The binder in this run covered a surface of small ribosomal subunit protein bS6, from Ignavibacteriota, that had two parts. One was a helix with the short stretch leading into it, rich in nonpolar side chains. The other was a neighbouring set of strands, with the start of the chain close by, where isoleucines lay among charged residues.

Target sequence: MKNNHYESVVIINAALEDEHIDSNISRIEEFIKSHNGEIIDIDKWGRKRLAYPISKSKSGYYVIFRFISTRDLIAQLERTYRLDESIIRYLTIVLEPKALEFIAKQALQKKEEEAEKAEIAAQASEEQTTKSTKENTE

The binder was a nanobody of 117 residues, with three variable loops (CDR1, CDR2 and CDR3) on a supporting framework. Residues are numbered sequentially along each chain, without an antibody numbering scheme.

Starting nanobody: QVQLQESGGGLVEAGGSLRLSCLGSGLPLSNYLMGWFRQAPGKEREFVASILGASGDTNYADSVKGRFTISRDNAKNTVYLQMSSLKPEDTAVYYCAGVDIRRRVVWGQGTQVTVSS

The predicted pose of the binder on its target:
């Protein structure tokens, strides 16, 4: 059975205490590990306003699990999500080879934009330093 | 962060074959979405092929389908591009690329492939 790279976005009930939320996150992590999954990253976004209310809740605690596993683990993991009343919503996606072209081109564009901003900022800083030196001689 | 080193480039006659290698260091490429891009003088860097290190699933640009094969050897932490039926239009600097765990892109230095007619 093939291993794939997955991202599982989980929205946890934001009304729960932080300790309870952390316990839920640890339980999901341990589930993945115990079923031969390999955790790459756990990205805690924290409490965010929902785009649409879910079960009368307007806020949720967002966490993203990034891991490598088989499809069998995903089926079992999502079953545990469905049975957990603390989990408001979830979405699991698989990284596909078609994504490389898009991700790489987007990154090149961002690098070009950041380089331009840094050049403009360096020019502005140099002009400000020259101006300050003139004022001090008066 | 992973470092990528390409090798295997060179001069080859049209119709010939060449195998490029991309050696990773720092992190296992099995955790990465890996691939090859190429850039001819005066042109934008274009996608050639990609492979998921974990699954081995691949994707190819239309211009190279049937002629190029991407593969990996996770034990050697290396990704390969087997190029066959080479054309002068394939002349470019070939870059290995990888997407890390936070979707950041790492590039190699590039290796020149020149196909003479």
């Amino acid at each position: 059975m093939k291993n794939n790279h997955y991202e599982s976005v989980v929205i946890i009930n934001a009304a729960l205490e932080d300790e309870h939320i952390d316990s839920n996150i640890s339980r999901i992590e341990e589930f993945i590990k115990s079923h031969n999954g390999e955790i790459i990253d756990i990205d805690k976004w924290g409490r965010k306003r929902l785009a649409y209310p879910i079960s009368k809740s307007k806020s949720g605690y967002y966490v993203i699990f990034r891991f490598i596993s088989t499809r069998d683990l995903i089926a079992q993991l999502e079953r545990t999500y469905r049975l957990d009343e603390s989990i408001i919503r979830y979405l699991t996606i698989v990284l596909e080879p078609k994504a490389l072209e898009f991700i790489a081109k987007q990154a090149l564009q961002k690098k070009e934009e950041e380089a331009e901003k840094a050049e403009i900022a360096a020019q502005a800083s140099e002009e400000q330093t020259t101006k300050s030196t003139k004022e001090n001689t008066e | 962060q992973v470092q990528l080193q390409e090798s295997g480039g060179g001069l080859v006659e049209a119709g010939g074959s060449l195998r490029l290698s991309c050696l990773g260091s720092g992190l296992p490429l099995s955790n990465y979405l890996m691939g090859w891009f190429r850039q001819a003088p005066g042109k934008e860097r274009e996608f050639v092929a990609s492979i998921l290190g974990a699954s081995g699933d691949t994707n190819y640009a239309d211009s190279v389908k049937g002629r190029f094969t991407i593969s990996r050897d996770n034990a050697k932490n290396t990704v390969y591009l087997q190029m066959s039926s080479l054309k002068p239009e394939d002349t470019a600097v070939y870059y290995c690329a990888g997407v890390d765990i936070r979707r950041r892109v790492v590039w190699g230095q590039g290796t020149q492939v020149t196909v003479s007619s």

All structures and binding outcomes described here were estimated by computation, and none was measured.

At the start, the nanobody's Leu33, Phe37, Phe47, Val99, Val105 and Trp107 lay along the target helix, which included Pro97 to Leu108. CDR2 met the beginning of that helix and the target's Lys2 and Asn3, while CDR1 and CDR3 reached the strands. Each trial altered the best design so far and was compared with it.

The first trial changed leucine 52 to phenylalanine in CDR2, and the variant ranked far worse. The leucine had rested against the target's Leu95, Glu96 and Pro97, at the entrance to the helix. With phenylalanine the complex could not be modelled reliably, so its contacts were unknown. Both side chains are hydrophobic, which suggested a problem of shape: a rigid ring may not have fitted the space.

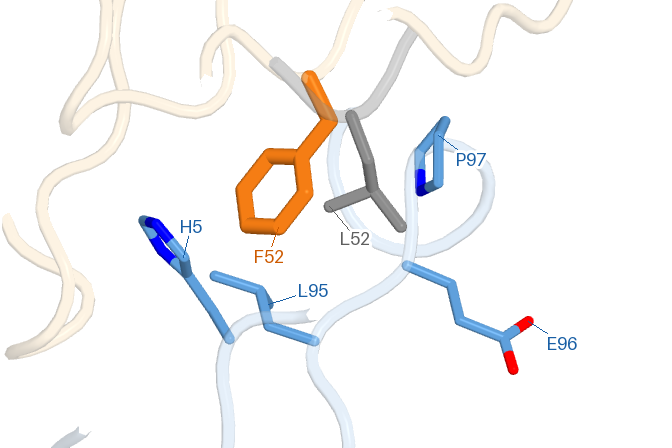
Leucine 52 to phenylalanine near the target's His5, Leu95, Glu96 and Pro97, with the old side chain gray, the new one orange and target residues blue, as in all the close-ups. Here and below, any dashes link polar atoms that lie close in one sampled model; only those that persist from model to model count as bonds in the text.

The second trial swapped valine 105 to glutamate in CDR3, which was predicted to impair binding severely. The valine had touched Ile103, Ala104 and Ala107 on the target helix, and the variant had no dependable bound arrangement. A carboxylate pays a high price for leaving water, and these nonpolar residues probably offered it nothing in return.

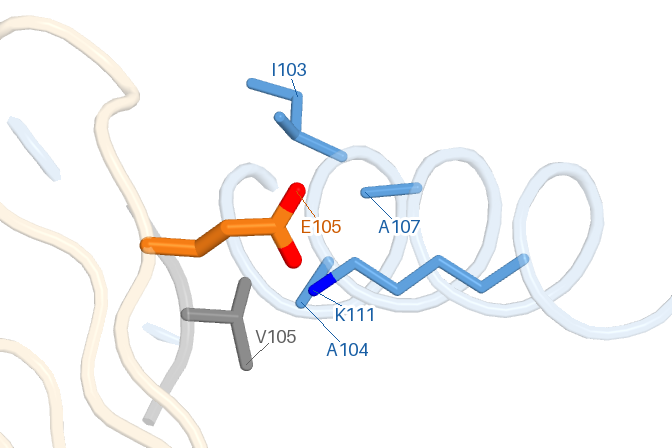
Valine 105 to glutamate beside the target's Ile103, Ala104, Ala107 and Lys111.

The third trial combined glycine 35 to arginine in CDR1 with arginine 102 to lysine in CDR3. The pair was computed to be highly unfavorable. Gly35 had only grazed the target's Leu100, while Arg102 had formed salt bridges with the target's Asp41 and Asp43, close to the like charge of Arg66. No trustworthy placement emerged for the variant. Crowding a large charged residue next to Leu100 seemed the more disruptive change, since lysine at least preserved the charge at 102, but neither swap was tested alone.

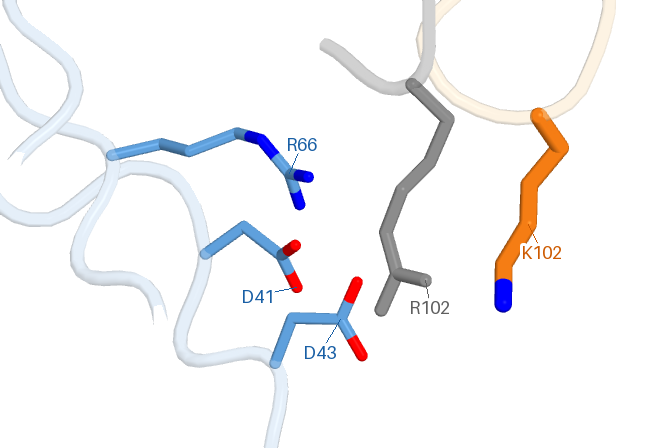
Arginine 102 to lysine, with the variant laid onto the earlier design's pose, near the target's Asp41, Asp43 and Arg66.

In the fourth trial, leucine 33 to phenylalanine in CDR1 gave what was expected to be a much weaker binder. Leu33 had nestled among the target's Leu95, Pro97, Ala99 and Leu100. The variant's position on the target was uncertain, but a plausible reading was that this hollow matched a branched aliphatic side chain better than a broad, flat ring.

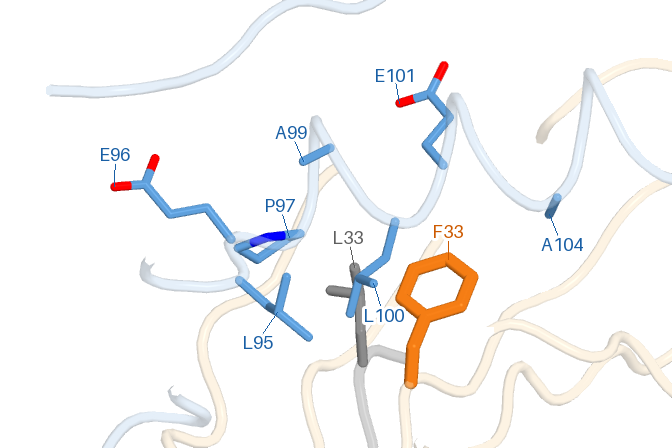
Leucine 33 to phenylalanine among target residues including Leu95, Pro97, Ala99 and Leu100.

The fifth trial paired asparagine 59 to leucine in CDR2 with arginine 103 to aspartate in CDR3, and it ranked far below the starting design. Asn59 had lain against the target's Pro97 and Lys98, and the nanobody's Arg103 had made a salt bridge with the target's Glu7. Reversing that charge could have turned attraction into repulsion. With two swaps and no reliable model of the complex, however, the cause stayed open.

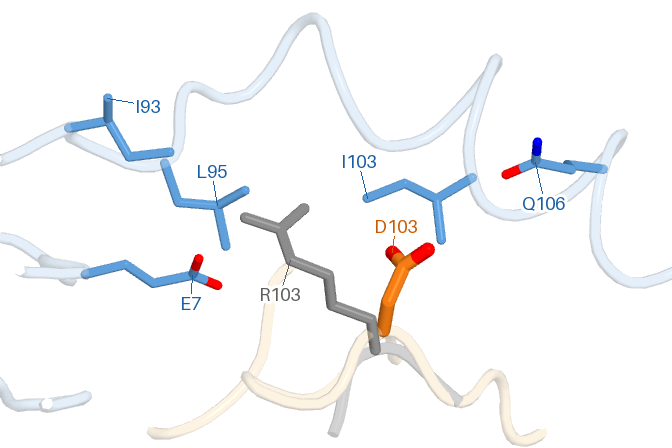
Arginine 103 to aspartate, with the variant laid onto the earlier design's pose, near the target's Glu7, Ile93, Leu95, Ile103 and Gln106.

The sixth trial changed asparagine 31 to proline in CDR1, which was predicted to impair binding. The asparagine had touched the target's Ile68 on the strands, whereas the proline variant could not be placed with confidence. Proline restricts the backbone and has no amide hydrogen to donate, so it may have disturbed the shape of the loop.

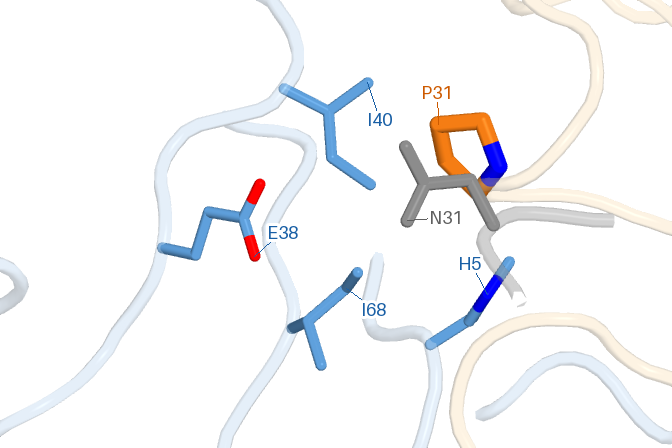
Asparagine 31 to proline near the target's His5, Glu38, Ile40 and Ile68.

With asparagine 31 to leucine, the seventh trial ranked about level with the starting design. The leucine met the target's Ile40 in place of Ile68, and the framework's Arg45 gained contact with the target's Leu108. Meanwhile the nanobody's Ala54 and Ser55 lost their hold on the target's Lys2 and Asn3, including a backbone hydrogen bond. Gains and losses appeared to cancel, and the swap was not kept.

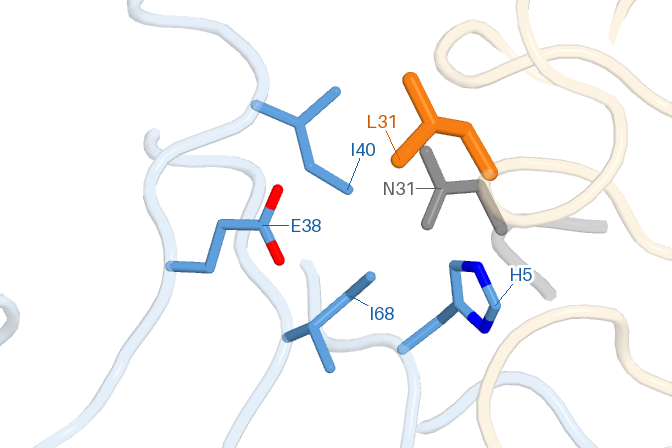
Asparagine 31 to leucine near the target's His5, Glu38, Ile40 and Ile68.

The eighth trial, aspartate 57 to leucine in CDR2, was computed to be unfavorable. The aspartate had formed a salt bridge with the target's Lys2 and touched Pro97. Leucine still reached both residues but could not pair with the lysine's charge, and Ala54 and Ser55 again came away from Lys2 and Asn3. Because the previous trial had tolerated that same loosening, the missing salt bridge was the likelier explanation.

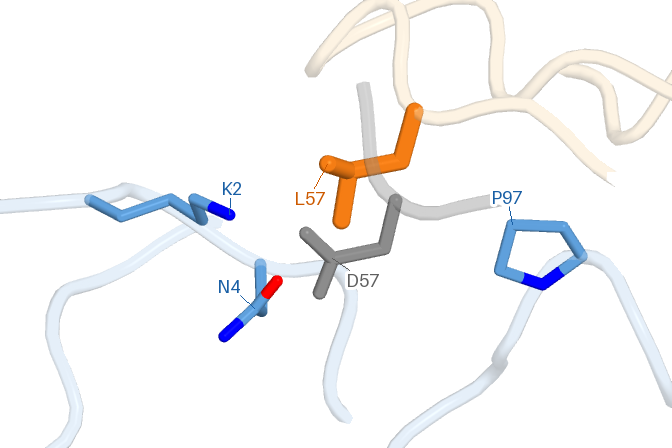
Aspartate 57 to leucine beside the target's Lys2, Asn4 and Pro97.

The ninth trial changed asparagine 31 to tryptophan, and the result was expected to be a stronger binder. Where asparagine had touched the target's Ile68, tryptophan lay against Ile40, hydrogen bonded to Glu38 and made a backbone hydrogen bond to His5. Elsewhere, the nanobody's Phe37 lost contact with Glu101, and Arg102 fitted less closely against Asp41. Leucine had also reached Ile40 without any net gain, so tryptophan's advantage probably lay in combining a broad nonpolar face with hydrogen bonding. This variant became the best design so far.

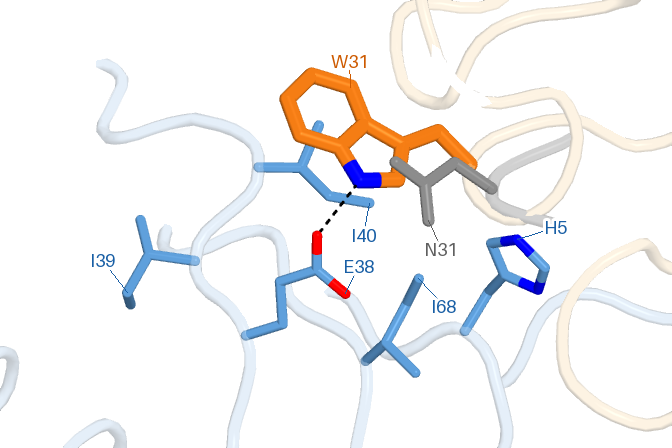
Asparagine 31 to tryptophan near the target's His5, Glu38, Ile39, Ile40 and Ile68.

On that background, the tenth trial swapped valine 105 to leucine, with little predicted effect on binding. The valine had been touching the target's Ile103 and Ala107, and the leucine met Ala104 instead. The nanobody's Ile101 gained contact with the target's Tyr6 and Glu7, while Arg103 lost its salt bridge to Glu7. Taken with the glutamate result, this suggested that nonpolar character mattered more here than exact size. Valine was retained.

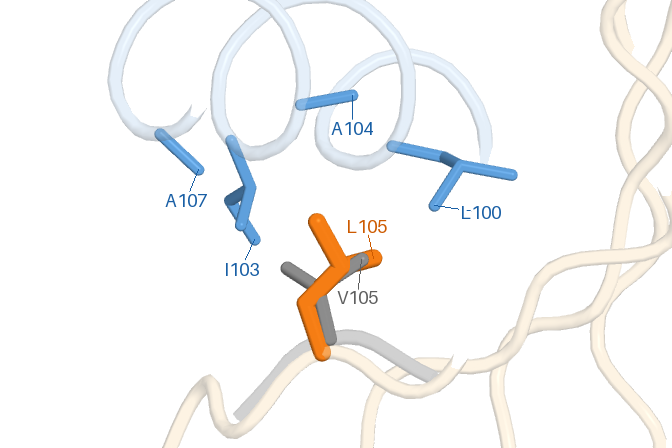
Valine 105 to leucine beside the target's Leu100, Ile103, Ala104 and Ala107.

The eleventh trial changed aspartate 100 to lysine in CDR3, which was predicted to improve binding. The aspartate had made no consistent contact, whereas the lysine reached the target's Ile40. Its long hydrocarbon stem could cover a nonpolar residue, and its positive charge may have suited the nearby acidic surface, although it formed no salt bridge. The nanobody's Arg102 gave up its salt bridges with Asp41 and Asp43 and met the target's Ile103, so those ion pairs were apparently dispensable in this setting. Lys100 was carried forward with Trp31.

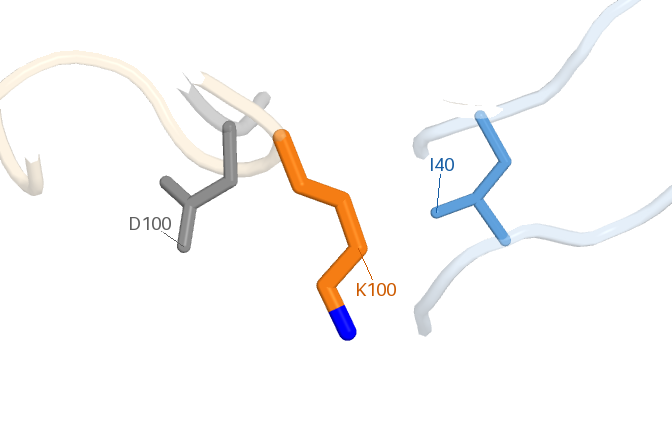
Aspartate 100 to lysine beside the target's Ile40.

The twelfth trial introduced serine 30 to arginine in CDR1 together with asparagine 59 to tyrosine in CDR2, and the variant ranked better. Arg30 kept the serine's backbone hydrogen bond to the target's His5 and added a salt bridge with Glu38. Tyr59 lay against the target's Pro97 and Lys98 as the asparagine had, but offered a ring of the kind that often sits well on proline. Arg102 lost its contact with the target's Ile103. Either swap, or both, could have supplied the gain, and both entered the best design so far.

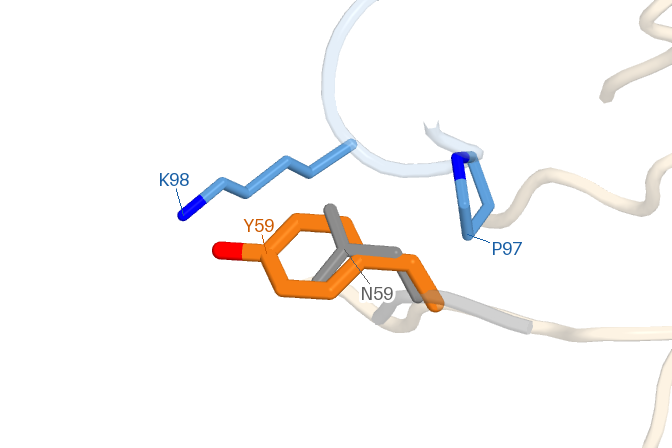
Asparagine 59 to tyrosine beside the target's Pro97 and Lys98.

Leucine 33 to tyrosine, in the thirteenth trial, was computed to be strongly unfavorable. The tyrosine still touched the target's Leu95, Ala99 and Leu100, but it lost Pro97 and extended to Ile103. In CDR2, Ser50 gained contact with Pro97 and Ser55 lost Lys2. These modest shifts did not by themselves explain so large a drop, though the result agreed with the phenylalanine trial in suggesting that the hollow was ill suited to aromatic rings.

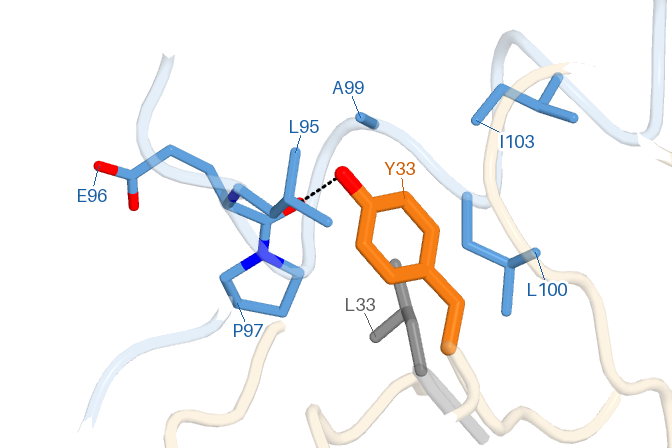
Leucine 33 to tyrosine among target residues including Leu95, Pro97, Ala99, Leu100 and Ile103.

The fourteenth trial combined leucine 33 to proline with lysine 100 to glutamate, giving what was expected to be a far weaker binder. Proline only brushed the target's Leu95 and Leu100, leaving much of the hollow unoccupied, and glutamate lost the lysine's contact with Ile40. The nanobody's Leu52 and Ile101 also came away from the target's Leu95 and Arg66, respectively. Arg102 recovered its salt bridges with Asp41 and Asp43, which did not make up the difference. Both swaps removed nonpolar contact, and their shares of the loss could not be separated.

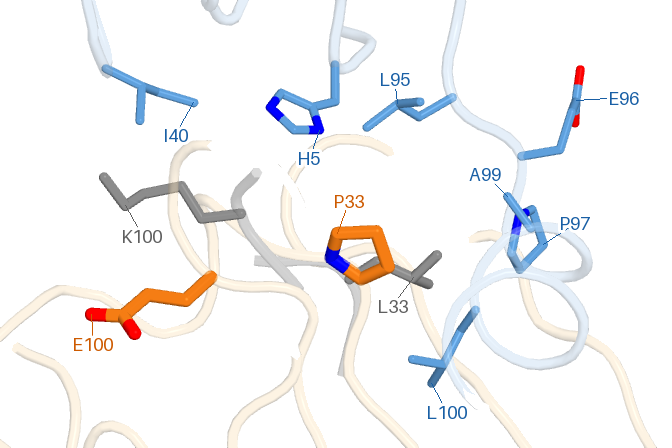
Leucine 33 to proline and lysine 100 to glutamate, with target residues including Ile40, Leu95, Pro97 and Leu100.

The fifteenth trial changed leucine 52 to valine and left the ranking essentially unchanged. The shorter side chain kept the target's Glu96 and Pro97 but no longer reached His5 or Leu95. Ser50 gained contact with Pro97, while Arg30 lost its backbone hydrogen bond to His5. The site thus seemed to accept a smaller aliphatic residue much more readily than the larger phenylalanine. Leucine stayed.

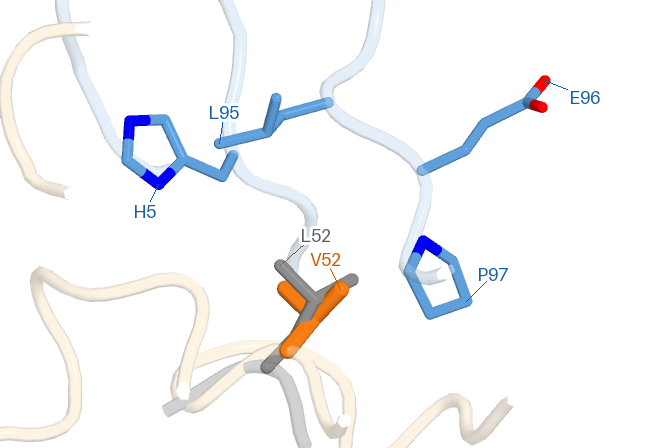
Leucine 52 to valine near the target's His5, Leu95, Glu96 and Pro97.

The best design overall was the one from the twelfth trial, carrying Arg30, Trp31, Tyr59 and Lys100. It ranked far better than the starting nanobody, and its interface was predicted with confidence.

Final nanobody: QVQLQESGGGLVEAGGSLRLSCLGSGLPLRWYLMGWFRQAPGKEREFVASILGASGDTYYADSVKGRFTISRDNAKNTVYLQMSSLKPEDTAVYYCAGVKIRRRVVWGQGTQVTVSS

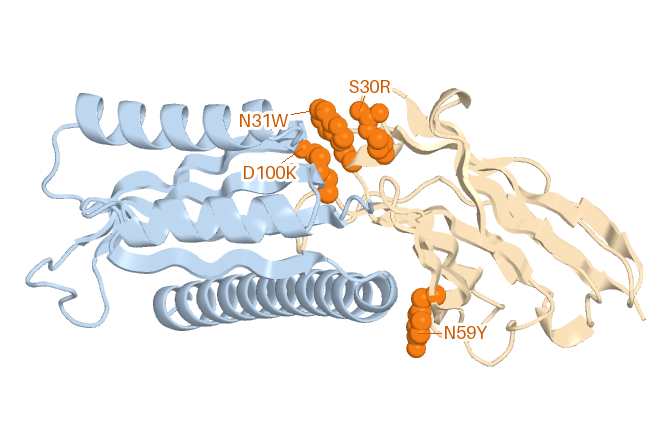
The whole final complex, with the target pale blue, the binder pale orange and the side chains that differ from the start shown as orange spheres.

On the helix side, the predictions favored a close nonpolar fit. That meant leucine at binder position 33 in the hollow formed by the target's Leu95, Pro97, Ala99 and Leu100, with leucine or valine at both 52 and 105. The framework's Phe37, Phe47 and Trp107 covered more of the helix, though they were never varied. At the edge, the predictions favored aspartate at 57, opposite the target's Lys2.

On the strands, they favored long side chains with both nonpolar and polar character: tryptophan at 31, covering the target's Ile40 and hydrogen bonding to Glu38, and lysine at 100, also against Ile40. Arginine at 30, facing Glu38, and tyrosine at 59, over Pro97 and Lys98, were supported only as a pair. The changes to avoid, according to the predictions, were aromatic rings at 33, phenylalanine at 52, proline at 31, glutamate at 105 and a nonpolar replacement for the charge at 57.